Engineer: The starting design is a 78-residue minibinder: GDAAEMLEKFMDALKDFQLAASQNPGPNELVVDFDVDEDDAEAVREGAQKRIALFRLANRGRDFTITIRINVKDDDDQ

Its target is the ChsH2 rubredoxin-like zinc ribbon domain-containing protein from Thermoplasma: MKAMPEYIARDEKTNNALLVDMRNLSIKYRIPVSRIEKFYDGLDHGVIMGTRCPVCGARFFPPQAWCSECGYSGDMEFYQLDTHGHLLTFTRIFAKPKSFSGFGDYTVGIAHLDRENLNVLAWIDASIDKPQVGMDVVIKVEKRKEDGATIYLISRP

The two are predicted to dock like this:
């Protein structure tokens, strides 16, 4: 049996891969991810995978396990994305805390991957101090400190 | 703050949801309960709505149902 990261578990009855996030008591979940396991295998190797339809060539991110362009529902091809692109939009969220209002890194955005013509929703890495629409970005893979999960971020090239 | 942490976790849940939802055409539904102090409720609602708007922009052409519930904790829970 292949060793899975602790954020990927197995359902005892179905043996389906489950994405697990138990970091916060108010938001905990286990989500089946069996049909996109290759995406998570790629993340653990520093690679962002998308899918492409073997029939019509349509590309997808998130990595769709079916083709919404032509209706093909067999095995989609997982492939490594070119992660270079530009920032389409972002939001800097300042929840109104009771105690403190410093500038933080609570910024999420959408990057457009120029050669793939695909959009990626992700946290914006701290290396981007002043996000600006249109700036050049890449998607970078990192380990999340809290639980060791492998995640992806919008970052400077 | 608690509200910022909840919204950070909510954004991560949305990211995980879009990936999981890519496995099947649908229906794809997400329901999230926020247990908040009264004075944080509006900030959490607004923050969650902004994050949902980004999520929908990134996932145009897909049909998602996302429900947030704002549950205000009473003083005994503090």
């Amino acid at each position: 049996m292949k060793a899975m990261p602790e954020y990927i578990a197995r359902d005892e009855k179905t043996n389906n891969a489950l994405l697990v996030d138990m970091r916060n008591l108010s938001i905990k979940y286990r989500i089946p991810v069996s049909r996109i396991e290759k995406f998570y295998d790629g993340l653990d190797h520093g690679v962002i995978m998308g899918t492409r339809c073997p029939v019509c060539g349509a590309r997808f991110f998130p990595p769709q396990a079916w083709c919404s362009e032509c209706g093909y529902s067999g095995d989609m091809e997982f492939y490594q994305l070119d992660t270079h692109g530009h920032l389409l939009t972002f939001t800097r969220i300042f929840a109104k805390p009771k105690s403190f209002s410093g500038f933080g890194d609570y910024t999420v955005g959408i990057a457009h991957l120029d050669r793939e013509n695909l959009n990626v929703l992700a946290w914006i890495d701290a290396s981007i101090d002043k996000p600006q629409v249109g700036m050049d970005v890449v998607i970078k893979v990192e380990k999340r400190k809290e639980d060791g999960a492998t995640i992806y971020l919008i970052s400077r090239p | 703050g608690d509200a910022a942490e909840m919204l950070e976790k909510f954004m991560d849940a949305l990211k995980d949801f879009q990936l999981a939802a890519s496995q099947n055409p649908g229906p794809n539904e997400l329901v999230v309960d926020f247990d908040v102090d009264e004075d944080d409720a509006e900030a959490v609602r607004e923050g969650a709505q902004k994050r949902i708007a980004l999520f929908r922009l990134a996932n145009r052409g897909r049909d998602f149902t996302i429900t947030i519930r704002i549950n205000v904790k009473d003083d005994d829970d503090q």

How does the binder sit?

Analyst: Its first helix runs from the target's Trp123, past Phe39, to the loop around Arg35. Its second helix covers the target's Ile93, Val108 and Ile110. All structures and binding effects here are computed, not measured, and may be mistaken.

Engineer: The first trial puts leucine in place of Ala3, arginine in place of Gln18, glutamate in place of Asp37 and alanine in place of Leu57. What happens?

Analyst: Gln18 rests on target Pro62 and Leu57 on target Ile110; the others have no steady partner. Predicted binding is weaker. Arginine keeps its contact, but Ala57 hardly reaches the target, so lost hydrophobic cover may be responsible.

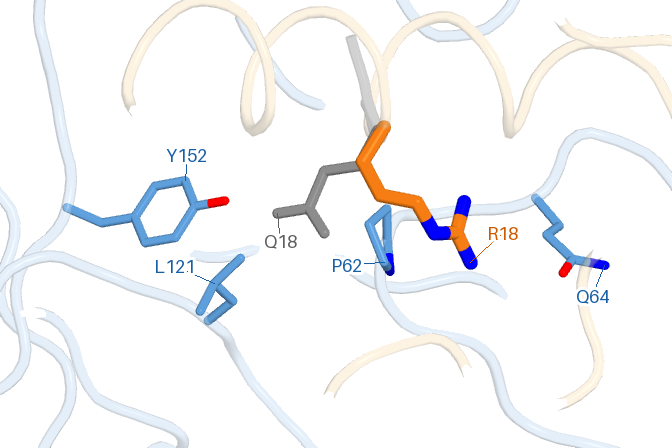
Arginine (orange) in place of Gln18 (gray), with target Pro62, Leu121 and Tyr152 in blue. Throughout, dashed lines are the polar contacts of just the one model drawn; the description keeps to bonds found in a majority of the models.

Engineer: What about leucine in place of Glu8, histidine in place of Lys9, aspartate in place of Leu54 and isoleucine in place of Leu57?

Analyst: On the target, Glu8 meets Trp123, Lys9 meets Arg23 and Ile27, and both leucines meet Ile110. This scores below the start. Leu8 gains aromatic neighbors, but Asp54 trades hydrophobic packing for a hydrogen bond to target Thr91, probably a poor exchange.

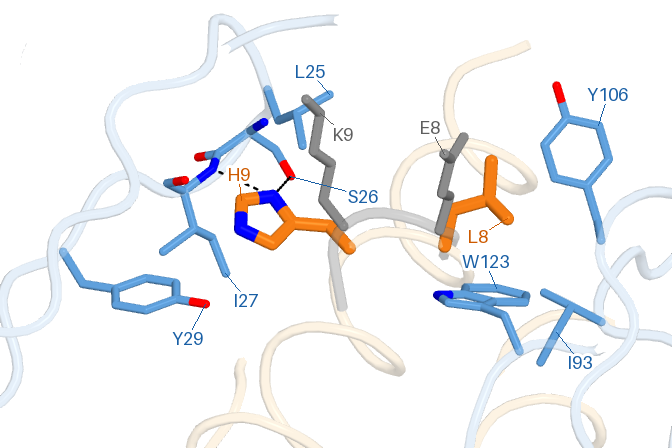
Histidine in place of Lys9 and leucine in place of Glu8, near target Ile27 and Trp123.

Engineer: And arginine in place of Glu8, threonine in place of Asp33 and histidine in place of Gly47?

Analyst: Glu8 lies against target Trp123, Asp33 grazes target Ser26, and Gly47 has no partner. The set is expected to enhance affinity and becomes the running best. Arg8 spans target Tyr106 and Trp123, while His47 reaches target Phe94. Arginine's flat, charged tip suits aromatic rings, though either gain could matter.

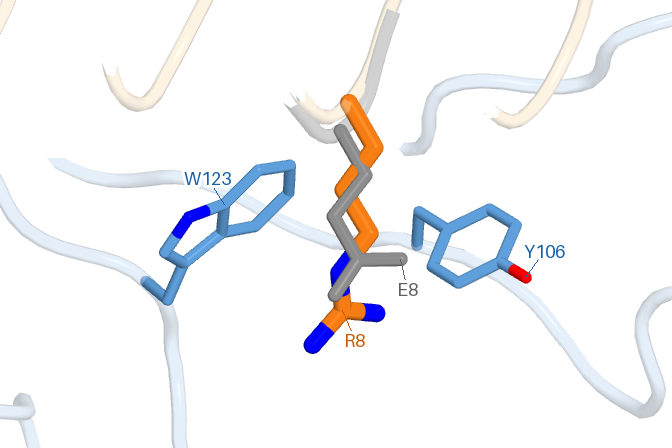
Arginine in place of Glu8, beside target Tyr106 and Trp123.

Engineer: Next come glutamine in place of Lys9, isoleucine in place of Leu19 and glutamate in place of Asn24.

Analyst: Lys9 forms a salt bridge with target Asp21, Leu19 touches target Phe39 and Pro63, and Asn24 hydrogen-bonds to target Arg35. The variant is inferior by the score. Ile19 stays packed, but the bridge and that bond disappear, which may explain the drop.

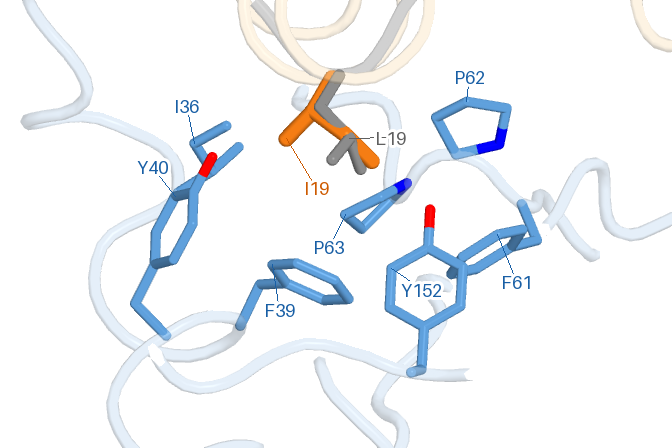
Isoleucine in place of Leu19, among target Phe39, Tyr40 and Pro62.

Engineer: How about proline in place of Ala3, histidine in place of Asn28 and glutamate in place of Asp39?

Analyst: Only Asp39 has a steady partner, target Lys98. The changes are predicted to be harmless, with no gain, and are not kept. That salt bridge vanishes, suggesting it contributes little.

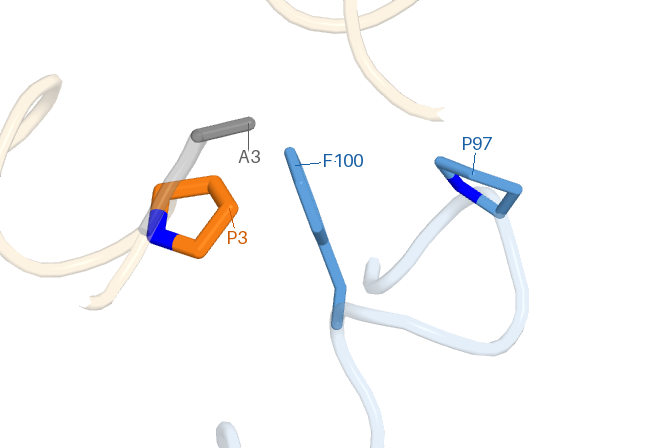
Proline in place of Ala3, with target Pro97 and Phe100.

Engineer: Then alanine in place of Arg8, arginine in place of Lys9, leucine in place of Gln23 and methionine in place of Phe55?

Analyst: Arg8 has its aromatic partners, Lys9 its bridge, and Phe55 skims target Leu121. Gln23 hydrogen-bonds to the target backbone at Pro32, Ser34 and Arg35. Predicted binding is much weaker. Leucine's side chain cannot make those bonds, a likely cause, since the other three positions keep their contacts.

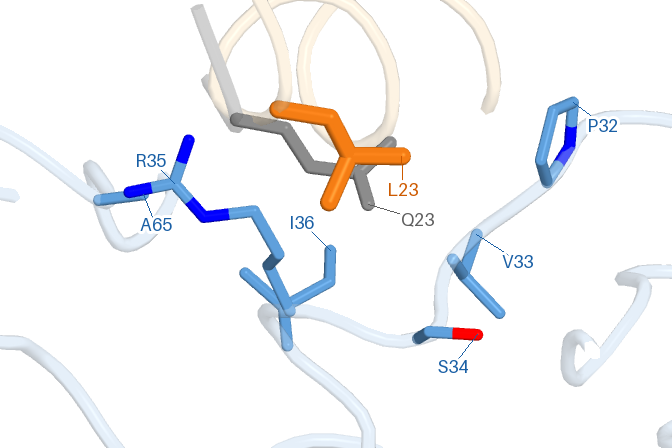
Leucine in place of Gln23, by the target loop from Pro32 to Ile36.

Engineer: What of serine in place of Ala3, leucine in place of Asp12, isoleucine in place of Leu54 and valine in place of Phe55?

Analyst: Asp12 pairs with target Arg23 and Arg144 and hydrogen-bonds to target Trp123. Leu54 covers target Val108 and Ile110; the others touch little. This scores far below the running best. Leu12 forfeits those polar links and Ile54 loses target Ile110, both plausibly costly.

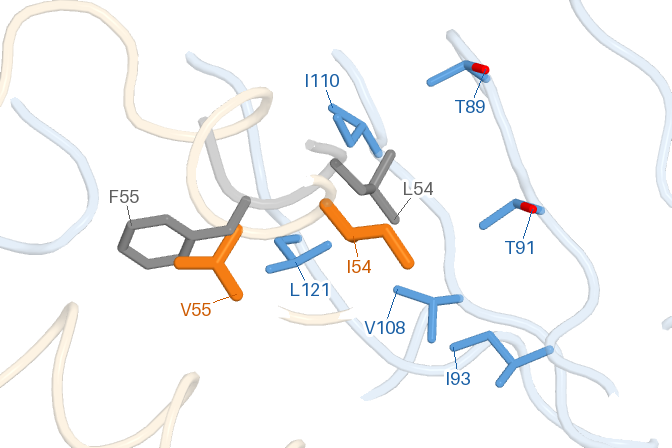
Isoleucine in place of Leu54 and valine in place of Phe55, near target Val108, Ile110 and Leu121.

Engineer: Consider tryptophan in place of Ala13, methionine in place of Gln18 and glutamine in place of Arg62.

Analyst: The originals touch target Tyr29, Pro62 and, faintly, Gln64, respectively. The combination is expected to reduce affinity sharply. Trp13 and Met18 keep the same partners, and the contacts don't explain so large a fall.

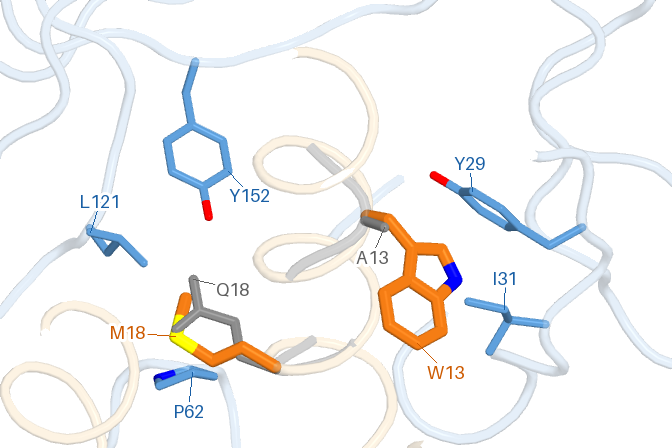
Methionine in place of Gln18 and tryptophan in place of Ala13, with target Pro62 and Tyr29.

Engineer: And aspartate in place of Arg8, lysine in place of Met11 and glutamate in place of Leu57?

Analyst: Met11 nestles among target Val108, Leu121 and Trp123, with Arg8 on the aromatic pair and Leu57 on target Ile110. This is predicted to be very harmful. Lys11 retains only the tryptophan, and Asp8 leaves the rings and sits near target Glu146. Repulsion and charge on a hydrophobic surface probably both hurt.

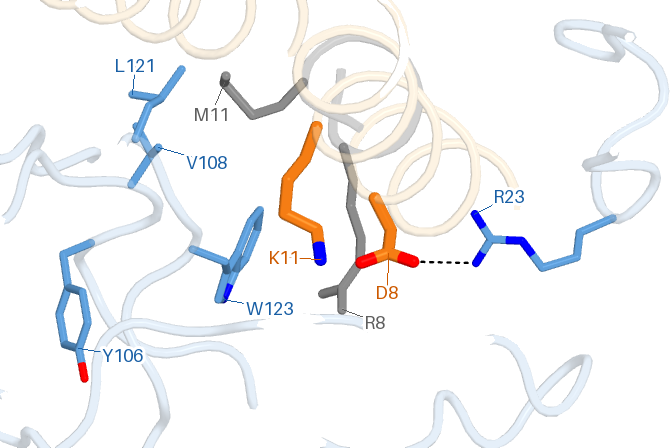
Lysine in place of Met11 and aspartate in place of Arg8, near target Tyr106, Val108 and Trp123.

Engineer: What follows from leucine in place of Ala20, tyrosine in place of Leu57, glutamate in place of Ala58 and histidine in place of Asn59?

Analyst: Leu57 and Ala58 share target Ile110, while Ala20 brushes target Ile31 and Asn59 target Pro62. The result is far inferior by the score. No reliable binding arrangement emerges, so crowding at the two alanine sites is only a guess.

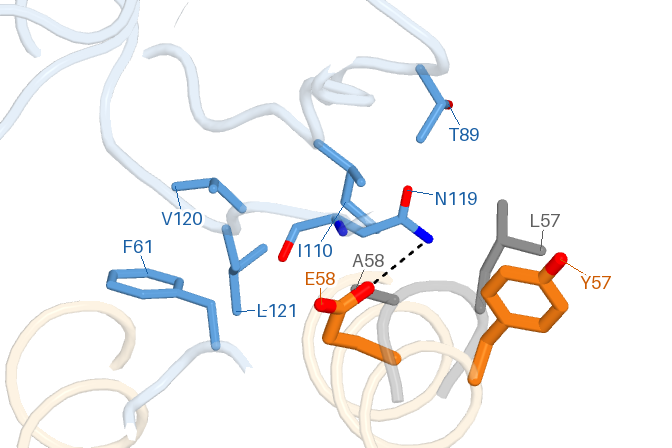
Glutamate in place of Ala58 and tyrosine in place of Leu57, with target Ile110 and Leu121.

Engineer: Take glycine in place of Glu5, asparagine in place of Asp12, alanine in place of Asp16 and leucine in place of Ser22.

Analyst: Glu5 grazes target Asn24, Asp12 holds its arginines, Asp16 bonds to target Tyr29, and Ser22 to the target backbone at Pro63 and Ala65. Predicted binding is far weaker. The binder's placement becomes uncertain; removing several polar anchors together may be the reason.

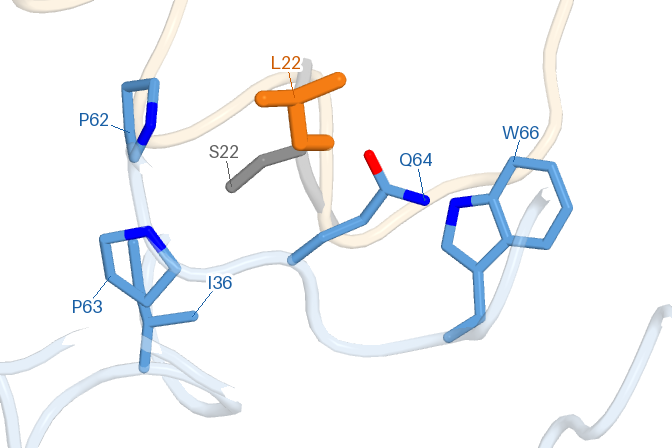
Leucine in place of Ser22, near target Pro62, Pro63 and Gln64.

Engineer: How about histidine in place of Gly1, tryptophan in place of Gln18 and leucine in place of Ala20?

Analyst: Gly1 shares a backbone bond with target Ser99, Gln18 meets target Pro62, and Ala20 skims target Ile31. This scores far below the running best, again without a dependable structure. Both trials containing Leu20 end this way, hinting at limited room, though neither isolates it.

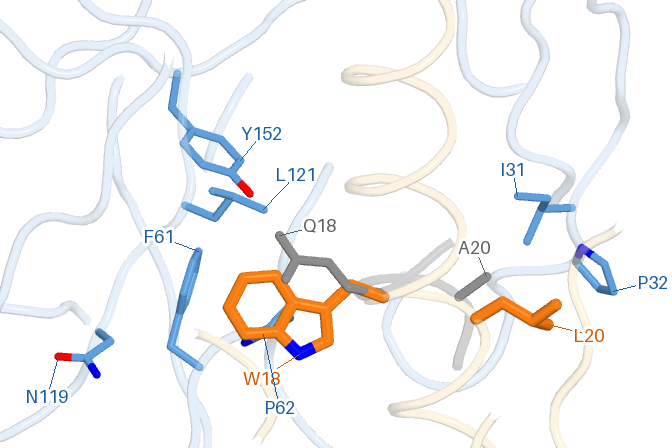
Tryptophan in place of Gln18 and leucine in place of Ala20, with target Ile31 and Pro62.

Engineer: Next are glutamine in place of Ala4, phenylalanine in place of Lys9, arginine in place of Lys15 and aspartate in place of Asn59.

Analyst: Lys9 bridges to target Asp21, Lys15 contacts target Ala122 and Tyr152, and the others touch little. The set is expected to reduce affinity. Gln4 gains aromatic neighbors, but the bridge goes and Arg15 lies near target Arg144, so electrostatics may outweigh the added packing.

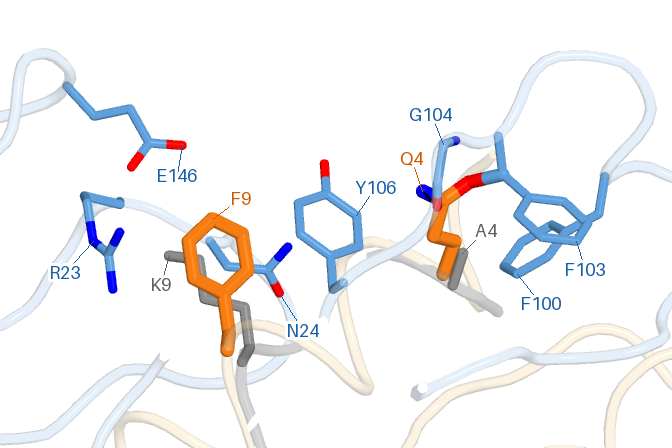
Phenylalanine in place of Lys9 and glutamine in place of Ala4, near target Arg23, Phe100 and Tyr106.

Engineer: And leucine in place of Lys15, isoleucine in place of Leu19, glycine in place of Ser22 and glutamate in place of Asp39?

Analyst: On the target, Lys15 meets Ala122 and Tyr152, Leu19 meets Phe39, Ser22 holds the Pro63 loop, and Asp39 pairs with Lys98. Predicted binding is stronger, and all four carry forward. Leu15 lies on target Leu121, Ala122 and Trp123; Ile19 sits among target Phe39, Tyr40, Phe61 and Tyr152; Gly22 keeps the backbone bond to target Ala65. Better hydrophobic fit seems likely, although Ile19 also appears in an earlier losing set.

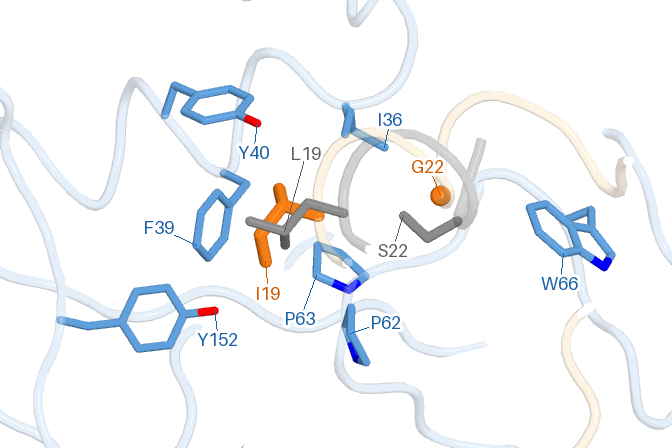
Isoleucine in place of Leu19 and glycine in place of Ser22, with target Phe39, Tyr40 and Pro63.

Engineer: What about tyrosine in place of Phe10, alanine in place of Leu15 and valine in place of Ile19?

Analyst: Phe10 brushes target Ile27, and the other two fill the sites just described. This is predicted to be very harmful. Ala15 loses its packing and Val19 no longer reaches target Phe61, suggesting these sites need bulk as well as hydrophobicity.

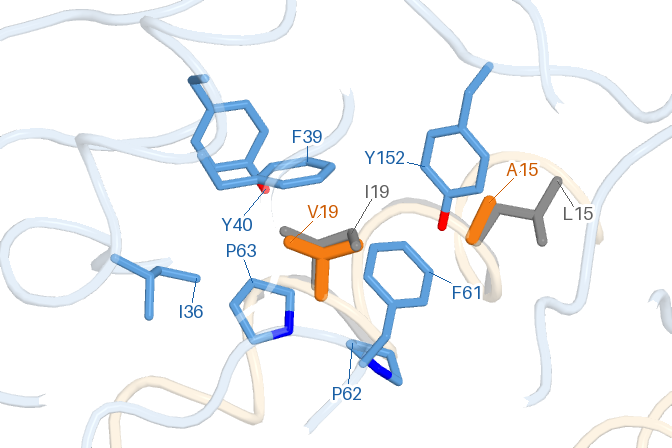
Valine in place of Ile19 and alanine in place of Leu15, near target Phe39, Phe61 and Tyr152.

Engineer: Then serine in place of Gly1, histidine in place of Asn28 and leucine in place of Arg51?

Analyst: Only Arg51 now has a steady contact, target Ile93. The variant is superior by the score and becomes the running best. Leu51 adds target Val108, and His28 meets target Ile31. Leucine plausibly suits that nonpolar patch, but the whole binder shifts, with Asp16 leaving target Tyr29, so credit is hard to assign.

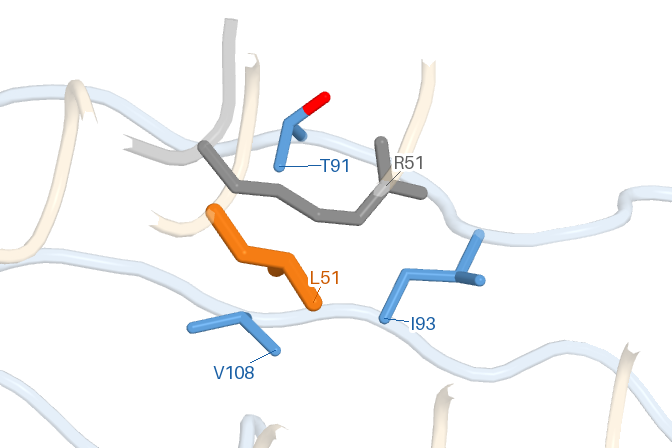
Leucine in place of Arg51, beside target Thr91, Ile93 and Val108.

Engineer: Consider alanine in place of Phe10, threonine in place of Val31 and phenylalanine in place of Leu51.

Analyst: Phe10 has no steady partner, Val31 pairs backbones with target Lys28, and Leu51 covers target Ile93 and Val108. Predicted binding is weaker. Phe51 keeps both partners, but the binder shifts and Thr31 lacks the backbone bond, so disturbed strand pairing may contribute.

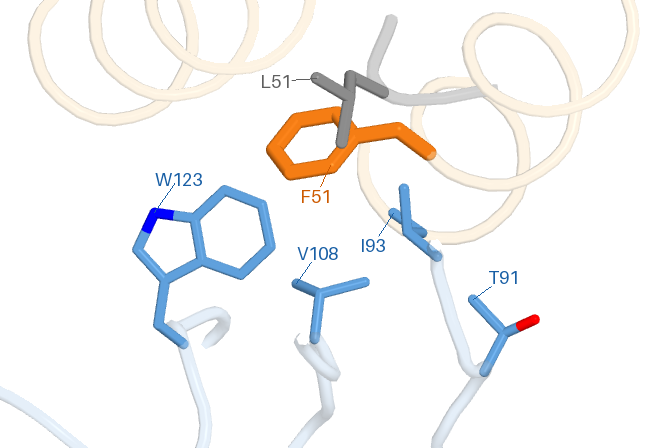
Phenylalanine in place of Leu51, with target Ile93 and Val108.

Engineer: How do glycine in place of Asp12, valine in place of Phe17 and glutamine in place of His28 fare?

Analyst: Asp12 links to target Trp123 and Arg144, while Phe17 and His28 both touch target Ile31. The trial scores below the running best. All those interactions fade or vanish, and glycine may also loosen the helix.

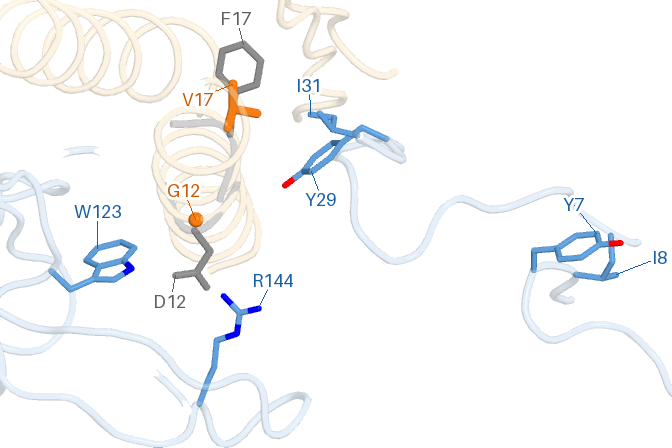
Glycine in place of Asp12 and valine in place of Phe17, near target Ile31, Trp123 and Arg144.

Engineer: And proline in place of Ala3, glutamine in place of Lys9 and glutamate in place of Gln23?

Analyst: Ala3 grazes target Phe94, Lys9 rests on target Leu25, and Gln23 bonds to target Ser34 and Arg35. Predicted binding is about the same, so the running best stands. Glu23 keeps those bonds and adds one to the backbone of target Ile36, suggesting that hydrogen bonding matters more here than neutrality.

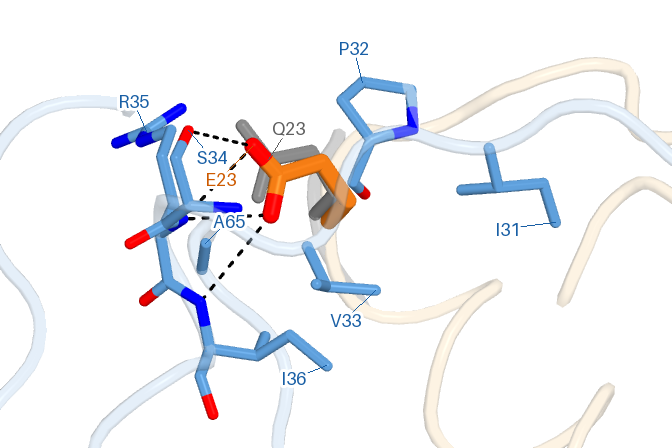
Glutamate in place of Gln23, by target Ser34, Arg35 and Ile36.

Engineer: Which design comes out best overall?

Analyst: It carries Ser1, Arg8, Leu15, Ile19, Gly22, His28, Thr33, Glu39, His47 and Leu51, and scores far above the start: SDAAEMLRKFMDALLDFQIAAGQNPGPHELVVTFDVDEEDAEAVREHAQKLIALFRLANRGRDFTITIRINVKDDDDQ

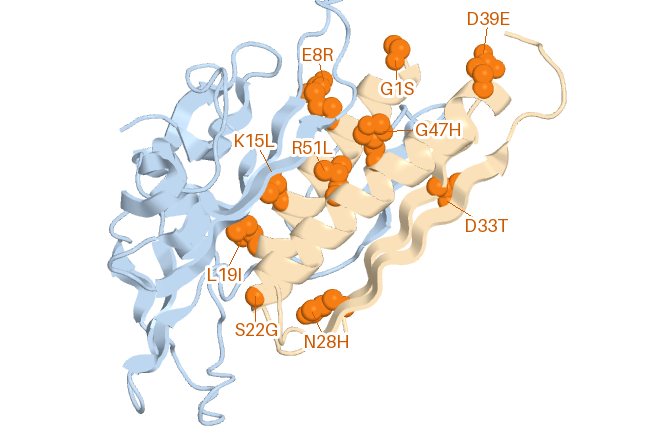
The final complex, with the target pale blue, the binder pale orange and side chains that differ from the start as orange spheres.

Engineer: What does this target want from a binder?

Analyst: The changes come in groups, so each lesson is an inference. The predictions favor substantial nonpolar side chains: binder Met11 and Leu15 against target Leu121 and Trp123, Ile19 against target Phe39 and Tyr40, and leucines at 51, 54 and 57 across target Ile93, Val108 and Ile110.

They also favor well-placed polar groups: binder Arg8 on target Tyr106 and Trp123, Asp12 linking target Trp123 and Arg144, and glutamine or glutamate at 23 bonding to the target's Ser34 loop. The binder's first strand adds backbone pairing with target Asn24, Ser26 and Lys28.

On the binder, the predictions argue against charge at 11 or 54, smaller side chains at 15 and 19, extra bulk at 20, and removing the hydrogen-bonding groups at 12 or 23.